# Reading a minibinder interface with a DUF2521 family protein

The target is a DUF2521 family protein from Bacillaceae.

Target sequence: MTVITSFKEKKKEKEINYERKMLRELSLKKIQKQAYRYFRPFYPAYRVFPSMIEDGCIDMAIEAYLLGASYSRFGYYGEPLEMVKKRSAQEEKYLMDALFDFLYFWGDLNDMRIGELLYDTCERYITYWWIEGFEKGKKRWRLKLH

Starting binder: NEERENEREFIEFIDRRPPRLARVLAFLLRSGDPEEALKALEVLPIFFRFFFRFVEIVLGDEEEEEQ

Co-folded model of the target and the binder:
Amino acid sequence: MTVITSFKEKKKEKEINYERKMLRELSLKKIQKQAYRYFRPFYPAYRVFPSMIEDGCIDMAIEAYLLGASYSRFGYYGEPLEMVKKRSAQEEKYLMDALFDFLYFWGDLNDMRIGELLYDTCERYITYWWIEGFEKGKKRWRLKLH
Amino acid sequence: NEERENEREFIEFIDRRPPRLARVLAFLLRSGDPEEALKALEVLPIFFRFFFRFVEIVLGDEEEEEQ
Repeated sequence: MTVITSFKEKKKEKEINYERKMLRELSLKKIQKQAYRYFRPFYPAYRVFPSMIEDGCIDMAIEAYLLGASYSRFGYYGEPLEMVKKRSAQEEKYLMDALFDFLYFWGDLNDMRIGELLYDTCERYITYWWIEGFEKGKKRWRLKLH
Repeated sequence: NEERENEREFIEFIDRRPPRLARVLAFLLRSGDPEEALKALEVLPIFFRFFFRFVEIVLGDEEEEEQ
């Protein structure tokens, strides 16, 4: 019991430390620019991109980035990007669905005409950040081993 | 440096978030439409979980890396 509990606590601490180091390489300003780029077209009547929508997009970018980073070791050991993404497919879908539901219900984008386009955009946005985290995590692994 | 600037930006993002969440909740409580309020509440727990996890990563105690 105690040995297993201590091991689990040490493993969790290592994961959080890794995530903290990965976040230090991530710019909030870059996230804001990408959220604007991907989702501004859905809000043409607004002079300013709604701050609540932006905050939700930032949350999802961070989660997608950390998800990609958590799989970067597979890429460092030689697995191709497309194969590694298949390992995280269910987790990526969870993020894509969460972002879509947020924008559809909270973002007042519940128009059937744009639903398919909105979901495709959510998919591309989540994928963008997953790849960013994956590639930065791969680079971090490469540098630490040399 | 760039890493310190990134961390500073995330701390500021965390600090501004609670007043915005309070406004959203206040708006929902005043809407008077229970169906619309229930839809909004189905999504919020996911984002609260993500945000609190993010807060733990950024603001949690940093572990010393010793040999």

All structures and effects on binding described here are computed predictions, not measurements.

## Charged contacts and the patch around target Leu23

The first variant combines E9K, R53E and F54R, which severely compromise predicted affinity. In the starting binder, Glu9 pairs with target Lys29, Arg53 pairs with target Glu19 and Glu63, and Phe54 rests on target Leu23 and Ile62. The variant cannot be placed reliably. Reversing charges probably turns attraction into repulsion, and arginine suits a nonpolar patch poorly, but these effects cannot be separated.

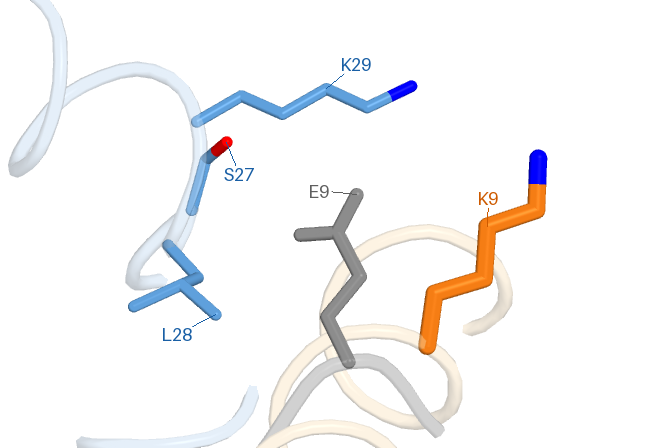
E9K, overlaid on the earlier pose, near target Leu28 and Lys29, with the old side chain gray, the new one orange and target residues blue. Throughout, dashed lines are the polar contacts of just the one model drawn; a bond that most other predictions lack is treated as absent in the text.

The binder bearing N6W and D61E is predicted to engage the target far less tightly than the starting design. Binder Asn6 hydrogen-bonds to the backbone of target Arg24, whereas binder Asp61 only grazes target Arg20. Again no dependable pose emerges. N6W is the likelier cause, since bulky tryptophan cannot easily copy a small amide's bonding geometry.

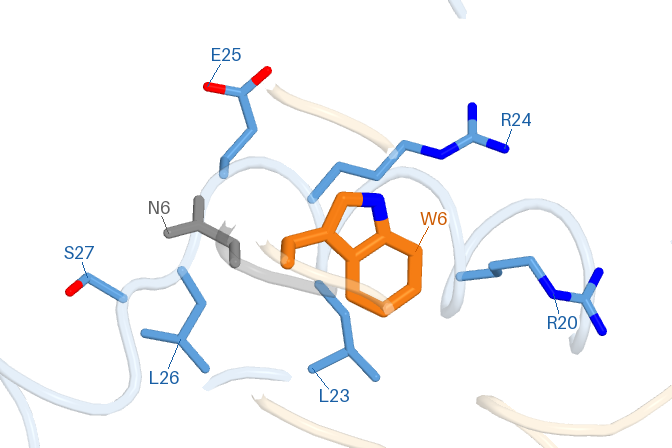
N6W beside target Arg24, Leu26 and Ser27.

With F10L and F50A, the variant is modelled to bind tighter and becomes the working design. Binder Leu10 keeps target Leu23 and Leu28 but gives up Leu26 and Ile31. Binder Ala50 keeps target Glu63 but gives up Met60, Tyr94 and Leu95. Meanwhile, binder Phe54 trades target Leu23 for Asp59 and Glu63, and binder Glu56 gains a salt bridge to target Lys12. Smaller side chains may let the helices settle more comfortably.

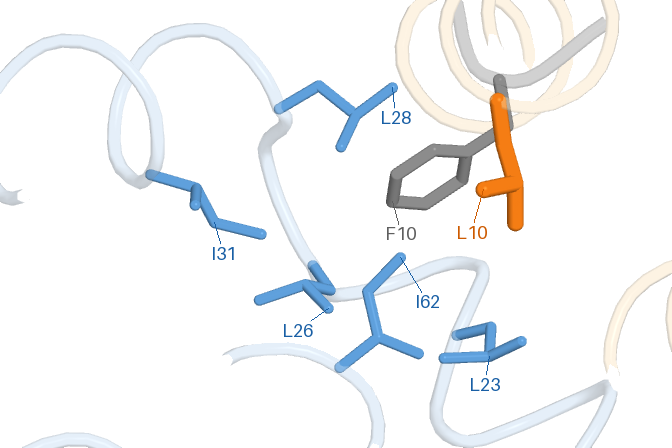
F10L among target Leu23, Leu26, Leu28 and Ile31.

L10W, K39M and I57D give a much worse predicted binder, with no trustworthy pose. Tryptophan may crowd target Leu23 and Leu28, where binder Leu10 fits. Methionine removes a positive charge beside target Asp101. Aspartate puts a negative charge where binder Ile57 nestles against target Glu19, Arg20 and Leu23. Any of these could be responsible.

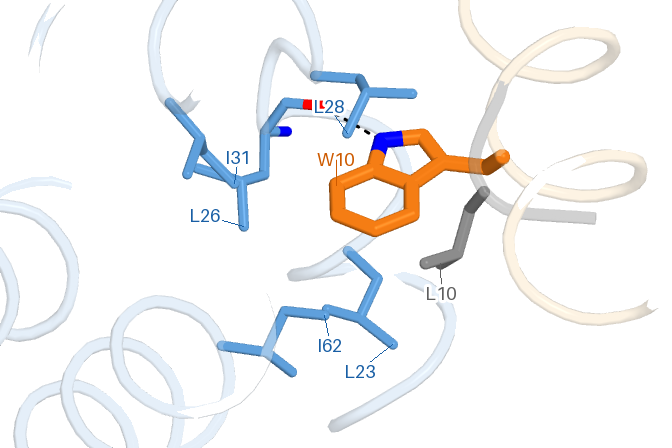
L10W among target Leu23, Leu28 and Ile62.

## Around target Trp106 and Arg20

V24A and L28I boost predicted affinity, and both are carried forward. Binder Val24 touches target Met52 and Trp106, while Ala24 touches only Trp106 in this model. Binder Ile28 also reaches that tryptophan, where Leu28 has no consistent partner. The pair may fit around the large indole ring better, though neither is tested alone.

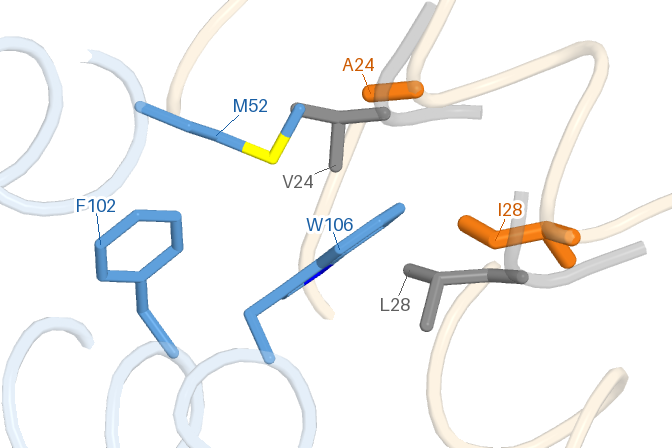
V24A and L28I near target Met52, Phe102 and Trp106.

The binder bearing V43I and G60A is expected to hold the target less tightly than the working design. Binder Ile43 retains valine's contacts with target Asp101 and Phe102 and adds Phe105. In the binder's loop, Ala60 brushes target Ile16 where glycine brushes target Arg20. These small differences do not explain the decline.

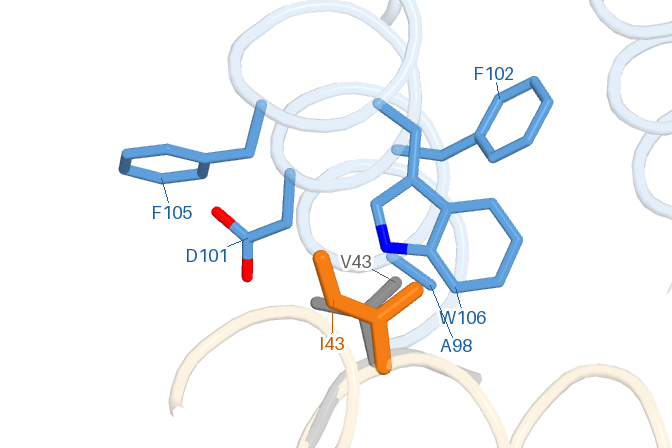
V43I beside target Asp101, Phe102 and Phe105.

The variant with E3G and E64D is predicted to bind about as well as the working design and is not kept. It removes binder Glu3 from beside target Glu25, and binder Asp64 no longer approaches target Glu13 as Glu64 does. Any relief from repulsion may be offset by losing most of position 3's contact with target Arg24.

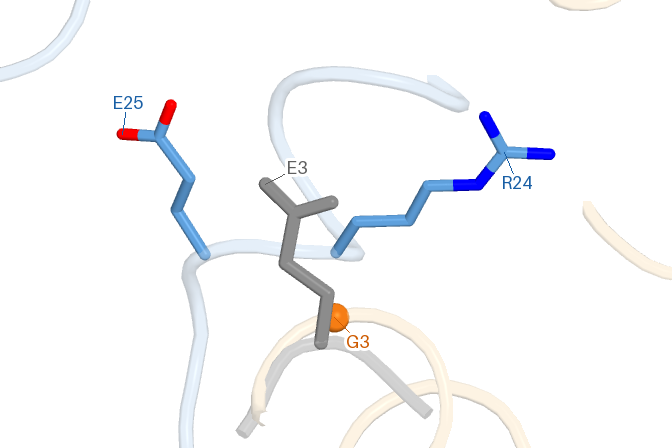
E3G near target Arg24 and Glu25.

R16K and E62D bring little change in predicted binding and are set aside. Binder Lys16 loses arginine's salt bridge to target Asp55, while binder Asp62 preserves glutamate's bridge to target Arg20 and lies against it. The bridge from position 16 seems dispensable here, perhaps because other binder arginines sit nearby.

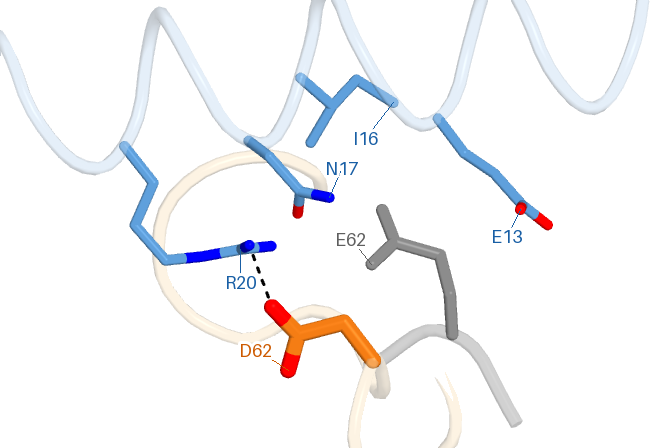
E62D near target Ile16, Asn17 and Arg20.

With E3G, E36R and V43I, predicted binding improves, and all three enter the working design. Binder Glu36 has no lasting contact, but Arg36 hydrogen-bonds to the backbone of target Phe105 and Trp106 and rests against Asp108. Binder Ile43 exchanges target Phe102 for Trp106, which binder Leu25 and Ala40 now also touch. Binder Gly3 only skims target Arg24.

Arginine's long, positive side chain suits a helix end with exposed carbonyls and a nearby acid. E36R is thus the plausible driver, especially as the other replacements appear in earlier variants that bring no gain, but it is never isolated.

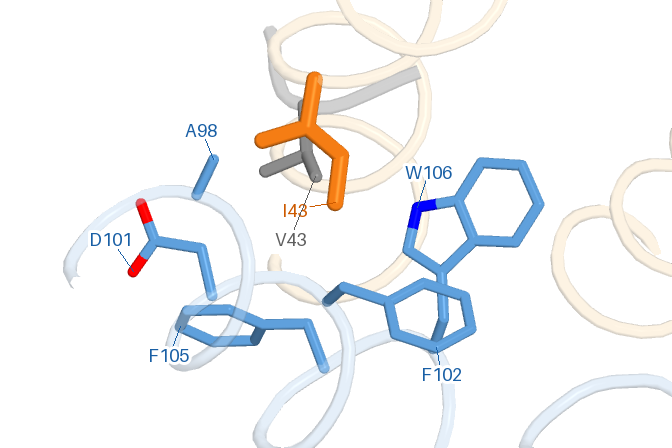
V43I beside target Asp101, Phe102 and Trp106.

## The surface around target Asp55 and Asp59, and its flanks

F13Y and L25E reduce predicted affinity. Binder Phe13 lies against target Leu28, Asp55, Ile58 and Asp59, and tyrosine adds hydrogen bonds to Asp59 and the Asp55 backbone. However, binder Glu25 loses leucine's contact with target Trp106, and binder Leu21 and Arg36 also lose contacts there. A charge may disrupt this largely nonpolar cluster.

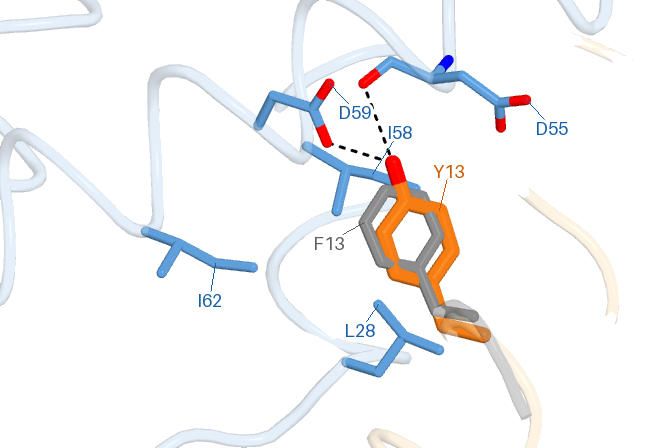
F13Y among target Leu28, Asp55, Ile58 and Asp59.

The binder bearing F13Y and G60A is modelled to engage about as tightly as the working design, which stays unchanged. Binder Tyr13 makes the same hydrogen bonds, and Ala60 keeps glycine's backbone bond to target Arg20. This points toward L25E as the previous variant's liability.

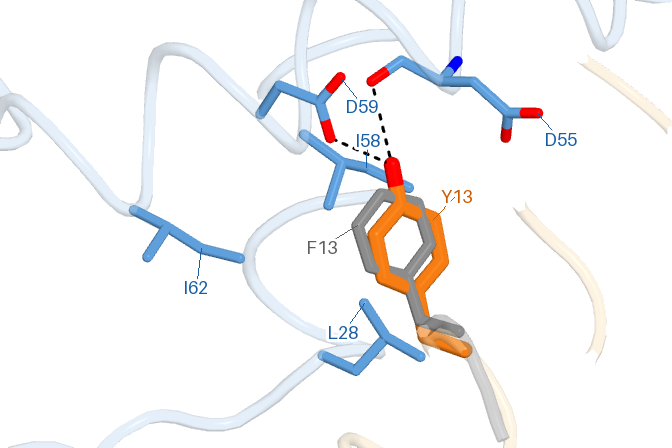
F13Y near target Asp55 and Asp59, in the variant with G60A.

The F54L and G60A variant and the working design have similar predicted affinities. Binder Leu54 retains target Ile62 but loses phenylalanine's contacts with Asp59 and Glu63. The backbone bonds from binder positions 57 and 60 to target Arg20 also disappear. A smaller hydrophobic residue appears adequate at 54, though neither replacement is adopted.

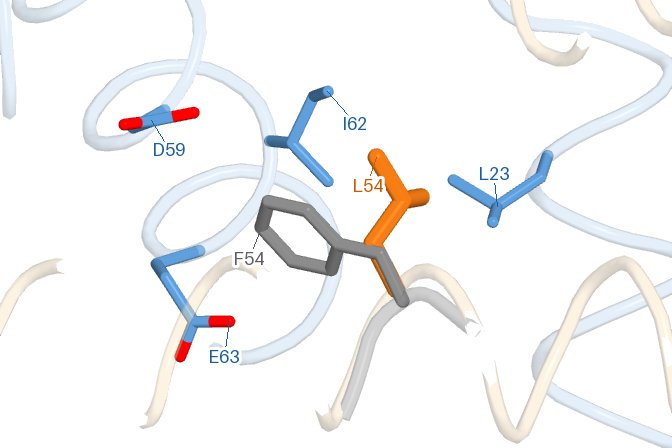
F54L among target Leu23, Asp59, Ile62 and Glu63.

F13Y and V58L make no appreciable difference to computed binding and are not retained. Binder Leu58 settles against target Leu23, which valine hardly reaches, and binder Tyr13 repeats its hydrogen bonds. New polar bonds may only repay the cost of stripping water from their partners.

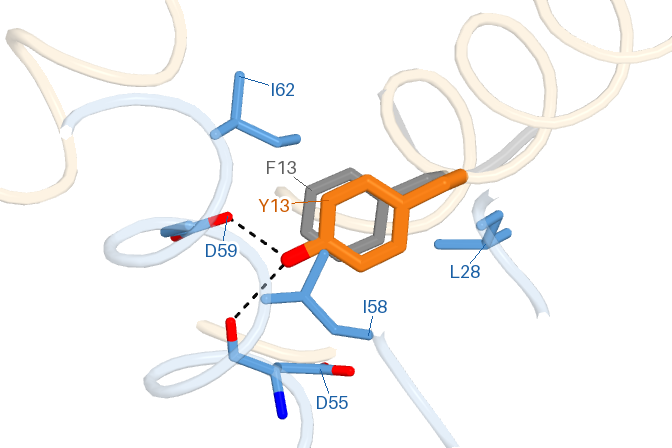
F13Y near target Asp55, Ile58 and Asp59, in the variant with V58L.

With N1S, I14A and G60A, predicted binding deteriorates sharply. Binder positions 1 and 14 have no steady target partner before or after. The backbone bonds to target Arg20 vanish and binder Phe54 shifts toward target Leu23, but each change also occurs in a neutral variant, so the contacts do not explain the loss. Binder Ile14 may support the binder's own fold in a way alanine cannot.

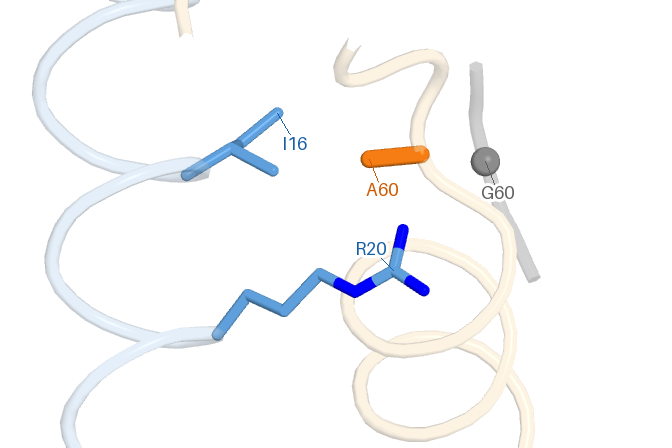
G60A near target Ile16 and Arg20.

E7L and F13Y leave predicted affinity essentially intact, and the working design stands. Binder position 7 only grazes target Arg24 with either side chain. Binder Tyr13 again bonds to target Asp55 and Asp59, this time losing Leu28, with no evident net benefit.

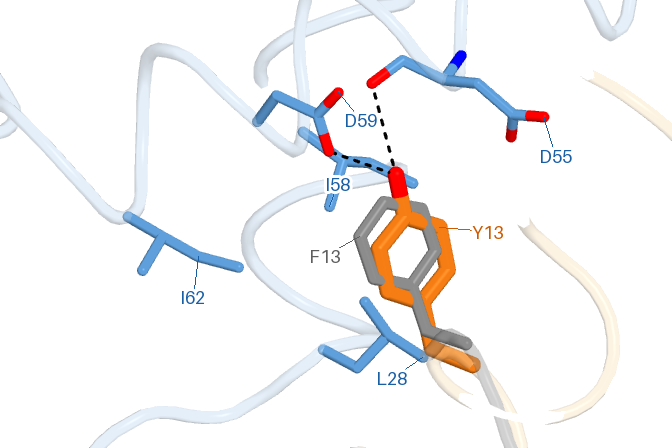
F13Y near target Leu28, Asp55 and Asp59, in the variant with E7L.

The binder bearing R20V and L21I is predicted to grip far less tightly than the working design. Binder Val20 touches target Met52 and Asp55 but cannot reproduce arginine's salt bridge to Asp55. Binder Ile21 loses leucine's contact with target Trp106, and binder Leu25 lets go too. Lost charge pairing and altered side-chain branching could both contribute.

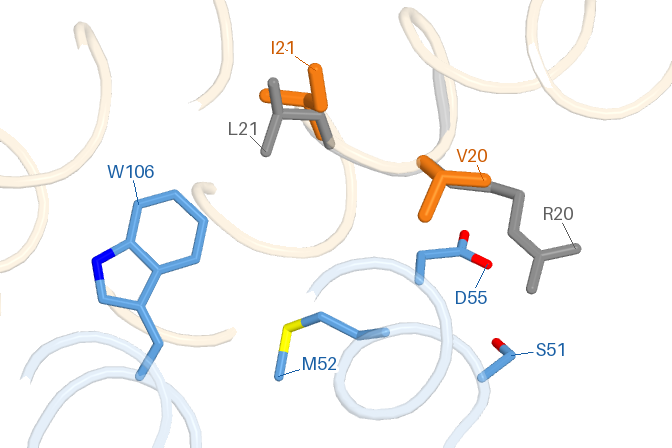
R20V and L21I near target Met52, Asp55 and Trp106.

The variant with F13A, G60R and Q67N is expected to bind much more weakly than the working design. Binder Ala13 keeps only target Leu28, leaving Asp55, Ile58 and Asp59. Binder Arg60 meets target Ile16 but loses the backbone bond to target Arg20, and binder position 67 remains uninvolved. Removing the aromatic ring is a likely cause, though the loop replacement may share the cost.

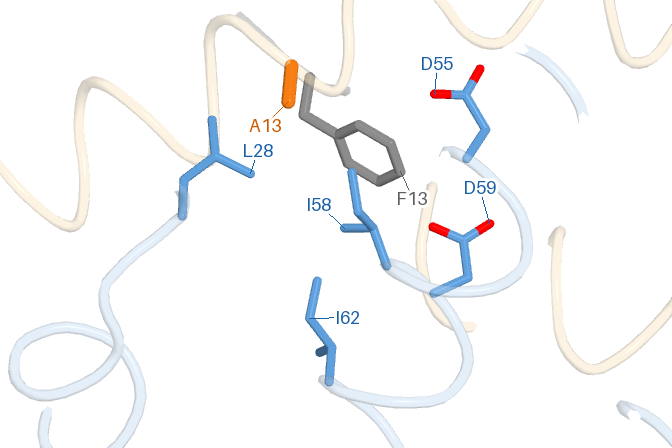
F13A among target Leu28, Asp55, Ile58 and Asp59.

## The interface as a whole

The best design carries E3G, F10L, V24A, L28I, E36R, V43I and F50A. It has a confidently modelled interface and is predicted to bind far better than the starting binder.

Final binder: NEGRENERELIEFIDRRPPRLARALAFILRSGDPERALKALEILPIFFRAFFRFVEIVLGDEEEEEQ

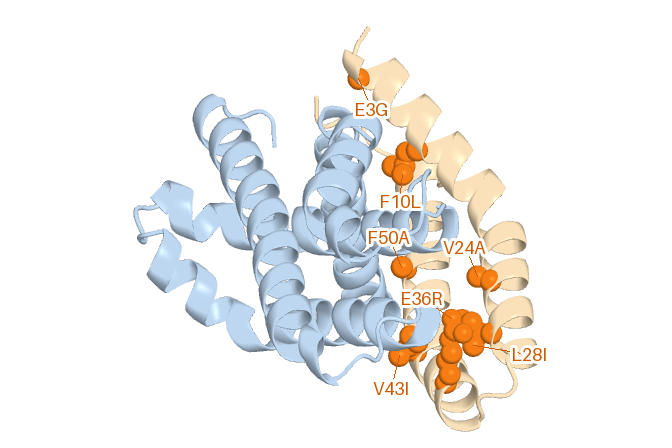
The final complex, with the target pale blue, the binder pale orange and side chains that differ from the start as orange spheres.

The predictions favor a nonpolar cradle for target Trp106, formed by binder Leu21, Ala24, Leu25, Ile28, Ala40, Ile43 and Leu44, with Arg36 bonding to the adjacent target backbone. They also favor an aromatic ring at binder position 13, leucine at 10 paired with alanine at 50, and hydrophobic residues at 54 and 57.

Around this packing, the favored design matches charges: binder Arg17 and Arg20 meet target Asp59 and Asp55, binder Arg53 meets target Glu19 and Glu63, and binder Glu9 meets target Lys29.

Because replacements come in groups, the warnings remain inferences. In the binder, the predictions argue against reversing those charges, placing tryptophan at 6 or 10, charging 25, 54 or 57, cutting 13 or 14 down to alanine, and replacing Arg20 and Leu21 together with beta-branched residues.